Student: The target is an archaeal phosphoglycolate phosphatase: MQPVVYDLDGTLVSLPVDWGAARDDLAADLRGVGVDPGDRDLWGLLELAETEGHRDRFEAVVGEHEREAARAAPALELVEELRAHPGPVGVCSLNSEAACRIALDRHGLDADAVVGRDSVGSYKPDPEPLLSTLSAMDVEGEAAVFVGDSERDRVTAERAGVPFRWVE
The starting design is a 73-residue minibinder: QSYEELSGSLRSEEEYDLLFREAPNLTSEQVRHFLRLIARNPGGYDPRDAMEAWFYLRSILRKRREEAARAAR

A model of the two together, with the target as the first chain:
Amino acid sequence: MQPVVYDLDGTLVSLPVDWGAARDDLAADLRGVGVDPGDRDLWGLLELAETEGHRDRFEAVVGEHEREAARAAPALELVEELRAHPGPVGVCSLNSEAACRIALDRHGLDADAVVGRDSVGSYKPDPEPLLSTLSAMDVEGEAAVFVGDSERDRVTAERAGVPFRWVE
Amino acid sequence: QSYEELSGSLRSEEEYDLLFREAPNLTSEQVRHFLRLIARNPGGYDPRDAMEAWFYLRSILRKRREEAARAAR
Repeated sequence: MQPVVYDLDGTLVSLPVDWGAARDDLAADLRGVGVDPGDRDLWGLLELAETEGHRDRFEAVVGEHEREAARAAPALELVEELRAHPGPVGVCSLNSEAACRIALDRHGLDADAVVGRDSVGSYKPDPEPLLSTLSAMDVEGEAAVFVGDSERDRVTAERAGVPFRWVE
Repeated sequence: QSYEELSGSLRSEEEYDLLFREAPNLTSEQVRHFLRLIARNPGGYDPRDAMEAWFYLRSILRKRREEAARAAR
């Protein structure tokens, strides 16, 4: 059976991240170290944190919110395809690797490789995360398919030279 | 949608999709412009698109700095 790499959020599970709570927690954390968050939304706070040398605080706060969401994440129908797949299978996601693994564990799913936001030094639609996932699966890209729910995933597959399939 | 129209706005899924496709062809100054636009946009679009664009655009700049450093050896 053809090797498959899946996106996580919107493809295998629905991650109910509370972005408002994440924003408020990060703002409070930055105030604690003397950085004025103002009225910035979460992405403004990310830029501010990066500029002020506090990228690690963003990762800690957002990562915990992602892990919390992963503990509650409902499965989407495509999970049954992965469950029935004899392998190799992988997950390539912009969520943290820990959140990906928690979501998979919640639904009794195994993957031969899991690549999250913090697993490699670049981000979709750069092809590197997908190519790294395939390398960890010991699979050539032309032999696999990447399954996702966004144009970003399609562009990732295109740039990696990997066939793409939309969720559905 | 033209680059000029996109450079003044990043509010729709279509605009983010275009940015993701075209970002490798942007100059570093243009990439920094979009990073500033994302950081100043207080809402009205999917937070995931903004996060993903921010990480991706910064990774482009990082790779360009690494290549420049390598070429300077």
How does it sit?

Tutor: The binder's third helix runs across the target from Trp19 and Trp43 to Tyr123 and Asp126. Its first helix meets the target around Glu151 and Arg159, and its second touches Trp43 and Glu47. Every structure and outcome here is predicted, with no binding measured.

Student: In the binder's third helix, Tyr56 rests against target Pro125 and Asp126 and hydrogen-bonds to Arg159. Would glutamate in its place compromise the hold?

Tutor: Yes, the predicted hold weakens. Glutamate keeps Pro125 and forms a salt bridge with Arg159, but loses Asp126, and binder Arg21 and Phe55 each give up a contact. The new charge apparently cannot make up for the ring.

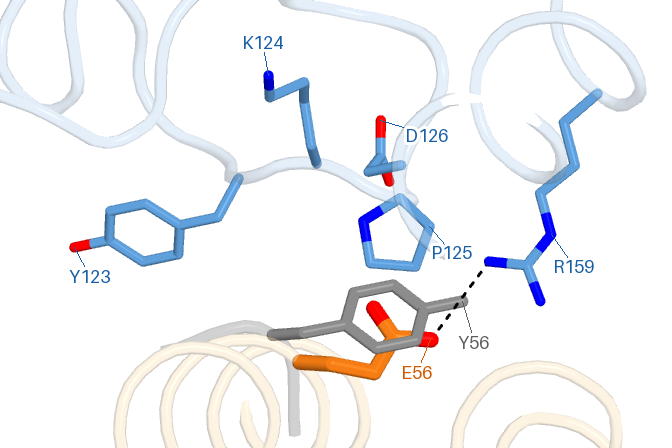
Glutamate in place of Tyr56 near target Pro125, Asp126 and Arg159, with the old side chain gray, the new one orange and target residues blue. These views use one predicted model apiece and draw its polar contacts as dashes; some don't hold up in repeat predictions, and the text doesn't count them.

Student: Nearby, Arg58 forms a salt bridge with target Glu50. How is binding affected by tyrosine in its place?

Tutor: Negatively, by prediction. Tyrosine still touches Glu50 and hydrogen-bonds to it, but a neutral group probably suits that carboxylate less well.

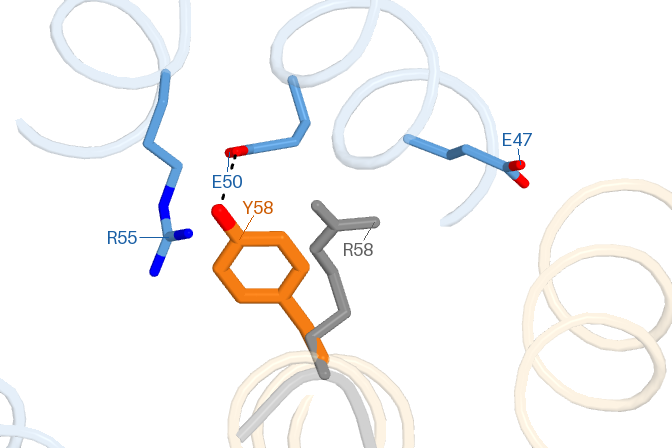
Tyrosine in place of Arg58, with target Glu47, Glu50 and Arg55.

Student: Phe55 nestles among target Leu46, Arg55, Phe58, Arg117 and Tyr123. Suppose the next round puts serine there. What happens to binding?

Tutor: Predicted binding drops sharply, and the binder can no longer be placed reliably. Small, polar serine presumably leaves empty the space the ring fills.

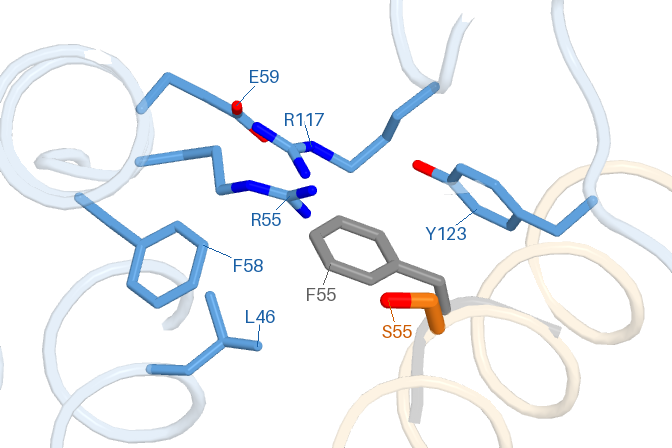
Serine in place of Phe55, with target Leu46, Arg55, Phe58, Arg117 and Tyr123.

Student: Back to Tyr56, against target Pro125, Asp126 and Arg159. Is binding preserved with arginine in its place?

Tutor: No, it is predicted to be greatly reduced, with no dependable arrangement of the complex. Besides removing the ring, this mutation puts a positive charge near Arg159, which may repel it.

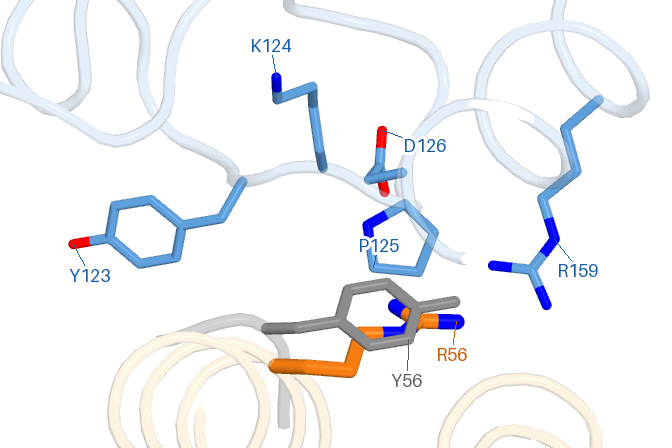
Arginine in place of Tyr56, with target Pro125, Asp126 and Arg159.

Student: Pro42, in a binder loop, only grazes target Asp41. With isoleucine in its place, how does binding compare with the incumbent, the best design so far?

Tutor: It is expected to be weaker. Isoleucine makes fuller contact with Asp41, but binder Phe55 loses target Leu46. Proline's rigidity may help position the following helix.

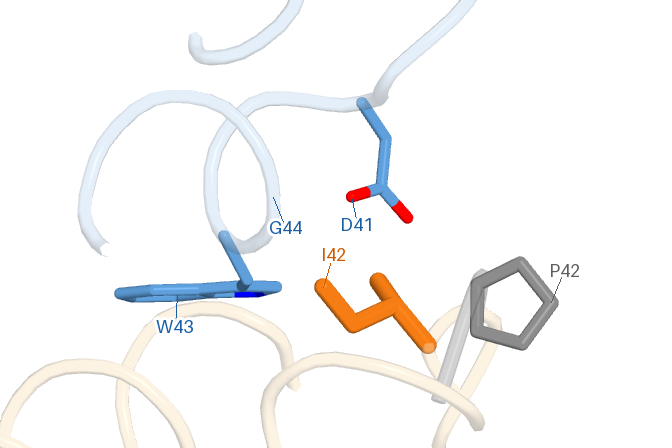
Isoleucine in place of Pro42, with target Asp41, Trp43 and Gly44.

Student: Early in the third helix, Arg48 pairs with target Asp9 and leans on Trp19. Would tyrosine in its place loosen the hold?

Tutor: Yes, it would likely loosen. Tyrosine keeps Trp19 and hydrogen-bonds to the backbone and side chain of target Asn95, but the Asp9 salt bridge goes. That charge pair seems worth more.

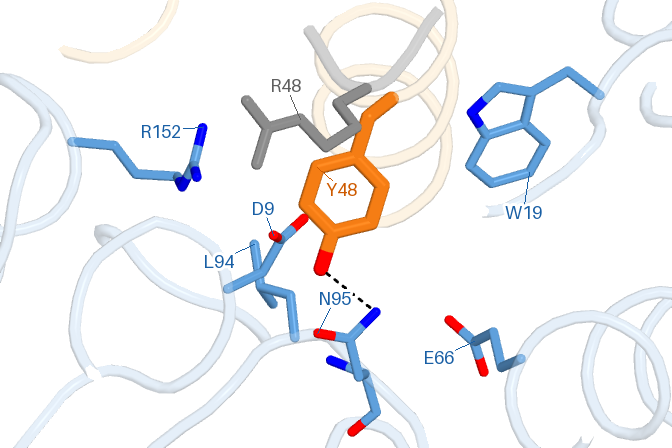
Tyrosine in place of Arg48, with target Asp9, Trp19 and Asn95.

Student: How is binding affected by isoleucine in place of Tyr56, the neighbor of target Pro125, Asp126 and Arg159?

Tutor: It suffers in the prediction. Isoleucine touches target Lys124 and Pro125 but loses Asp126 and Arg159. Binder Met51 gains target Leu46, while binder Phe20 and Asp49 lose contacts and Arg62 nears the like-charged target Arg55. All three replacements suggest that tyrosine's combination of ring and hydroxyl matters.

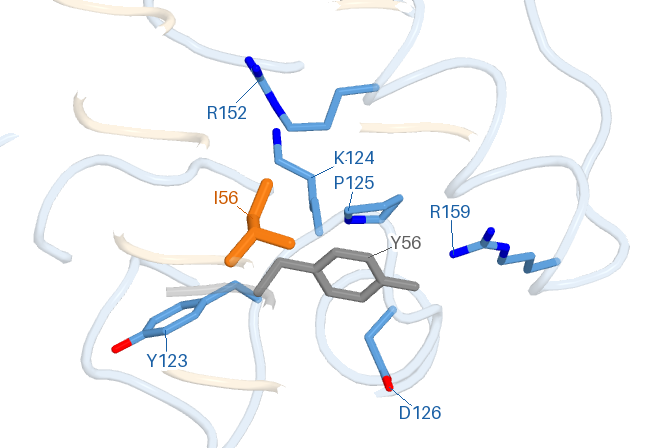
Isoleucine in place of Tyr56, with target Lys124, Pro125, Asp126 and Arg159.

Student: Glu67, late in the third helix, has no lasting contact with the target. What happens with alanine in its place?

Tutor: Predicted binding stays about level. Alanine makes no contact either and suits a helix, so probably little is disturbed. The incumbent stays.

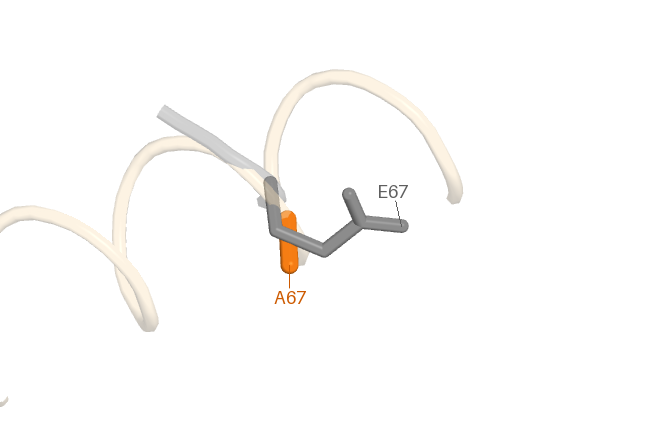
Alanine in place of Glu67, with no target residue close enough to draw.

Student: Arg62, in the same helix, hydrogen-bonds to the backbone of target Gly121. Is binding preserved with glutamine in its place?

Tutor: No, computed binding is reduced. Glutamine finds no consistent partner, perhaps because it is too short to reach that loop.

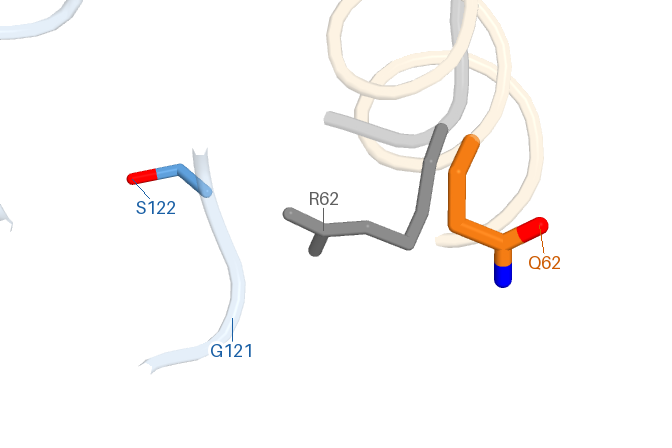
Glutamine in place of Arg62, with target Gly121 and Ser122.

Student: In the first helix, Arg21 forms a salt bridge with target Glu151, touches Val155 and makes a backbone hydrogen bond to Arg159, while lying near the like-charged Arg154. How does isoleucine in its place compare with the incumbent?

Tutor: It is predicted to bind far more weakly, with no trustworthy placement. Losing the Glu151 pairing plausibly outweighs any relief from Arg154, and branched isoleucine may also fit poorly.

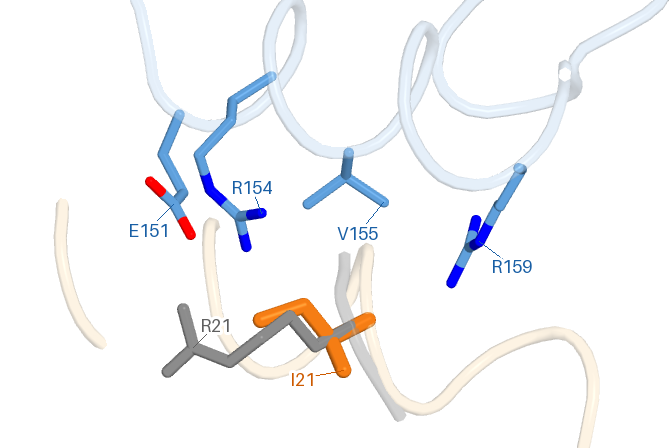
Isoleucine in place of Arg21, with target Glu151, Arg154, Val155 and Arg159.

Student: Glu52, in the third helix, touches target Leu94 and forms a salt bridge with Arg152. Would aspartate in its place compromise the hold?

Tutor: Unlikely; the predicted hold tightens, making this the new incumbent. Aspartate keeps both partners, while binder Trp54 lies less closely against target Glu47 and binder Phe55 loses Leu46. The contacts don't explain the gain, though a shorter side chain may hold the same charge with less flexibility.

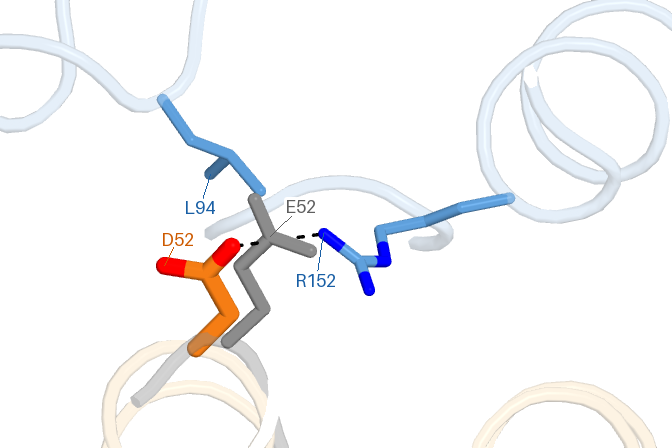
Aspartate in place of Glu52, with target Leu94 and Arg152.

Student: Phe20, in the first helix, lies against target Pro125 and Arg152, and its backbone hydrogen-bonds to Arg159. With Asp52 retained, how is binding affected by tryptophan in place of Phe20?

Tutor: Positively, by prediction, so it joins Asp52 in the incumbent. Tryptophan keeps those contacts and also reaches target Glu151. The larger ring probably covers this surface more fully.

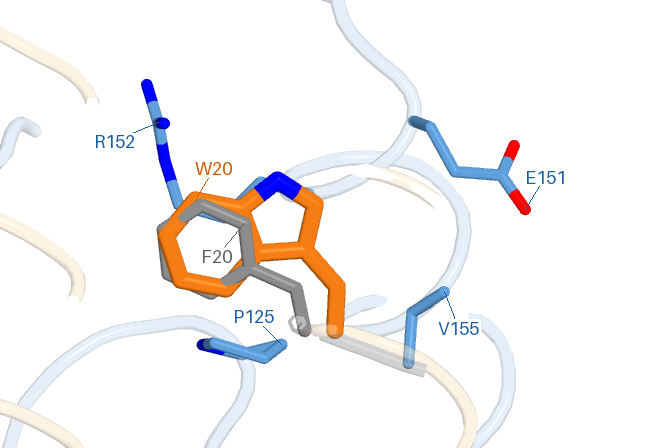
Tryptophan in place of Phe20, with target Pro125, Glu151, Arg152 and Val155.

Student: Leu26, in the loop after the first helix, has no regular partner on the target. What happens with alanine in its place?

Tutor: Predicted binding decreases. Alanine has no partner either, so the interface offers no explanation. Leucine may support the binder's own fold.

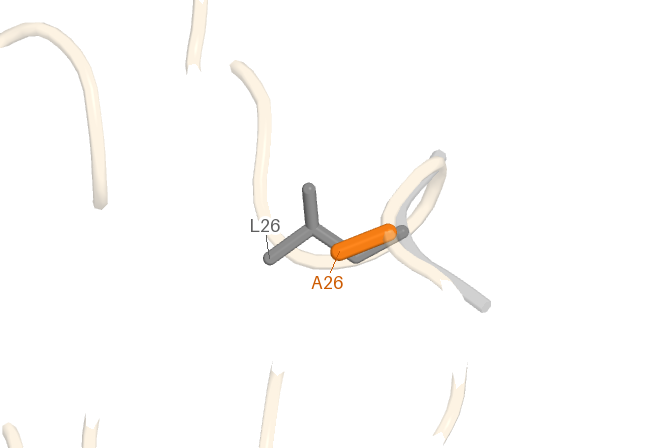
Alanine in place of Leu26, with no target residue close enough to draw.

Student: Ser9, in a loop near the binder's start, also stays clear of the target. Is binding preserved with glycine in its place?

Tutor: Yes, it is expected to be essentially preserved. Glycine stays clear too, and binder Arg58 gains a salt bridge with target Glu47, without evident benefit. The loop seems tolerant here, but the mutation is not carried forward.

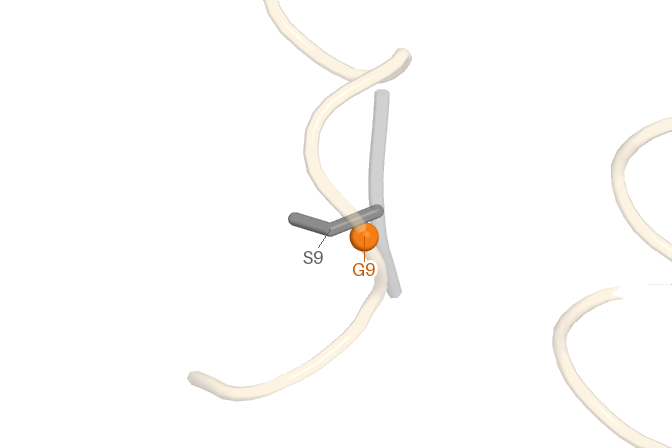
Glycine in place of Ser9, with no target residue close enough to draw.

Student: Trp54, in the third helix, lies against target Leu46, Glu50 and Arg55 and hydrogen-bonds to Glu47. How does glutamine in its place compare with the incumbent?

Tutor: It is predicted to bind about as well, so tryptophan stays. Glutamine touches target Leu46 and Trp43 and hydrogen-bonds to the Trp43 backbone. Binder Pro47 gains a backbone hydrogen bond to Trp43, Pro42 loses target Asp41, and binder Arg58 switches its salt bridge from Glu50 to Glu47. These exchanges may roughly cancel.

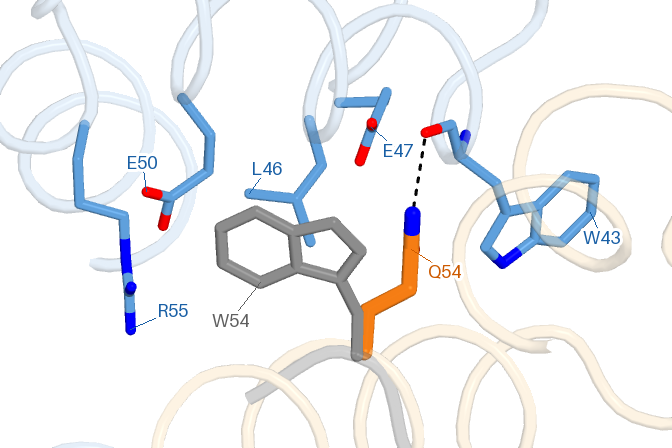
Glutamine in place of Trp54, with target Trp43, Leu46, Glu47, Glu50 and Arg55.

Student: Which design is best overall?

Tutor: The one with aspartate in place of Glu52 and tryptophan in place of Phe20. It is predicted to bind far better than the start, with a confidently modelled interface: QSYEELSGSLRSEEEYDLLWREAPNLTSEQVRHFLRLIARNPGGYDPRDAMDAWFYLRSILRKRREEAARAAR

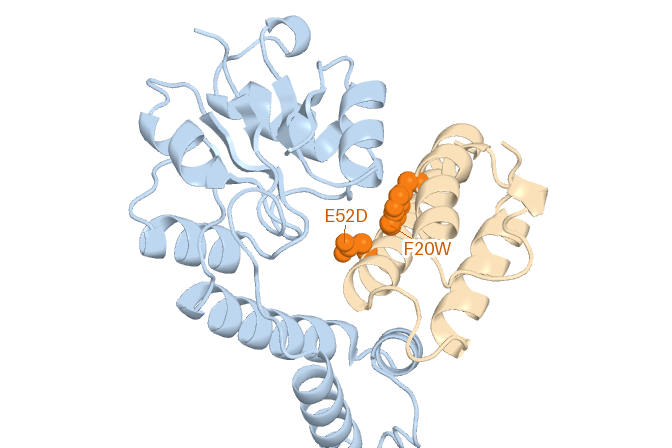
The final complex, with the target pale blue, the binder pale orange and the changed side chains, Trp20 and Asp52, as orange spheres.

Student: So what does this target want from a binder?

Tutor: The predictions favor aromatic rings at three binder positions: Phe55 among target Arg55, Phe58, Arg117 and Tyr123; Tyr56 against Pro125 and Asp126, hydrogen-bonded to Arg159; and the larger Trp20 across Pro125, Glu151 and Arg152.

They also favor matched charges. Binder Arg21, Arg48 and Arg58 pair with target Glu151, Asp9 and Glu50 respectively, while the short Asp52 meets target Arg152. Binder Arg62 supplies the reach to the target's Gly121 backbone.

They favor keeping the binder's loop residues Leu26 and Pro42, whereas positions 9, 54 and 67 tolerate the replacements tried. Avoid trading salt bridges for neutral contacts and, above all, avoid serine at 55, arginine at 56 and isoleucine at 21, which bring the largest predicted losses.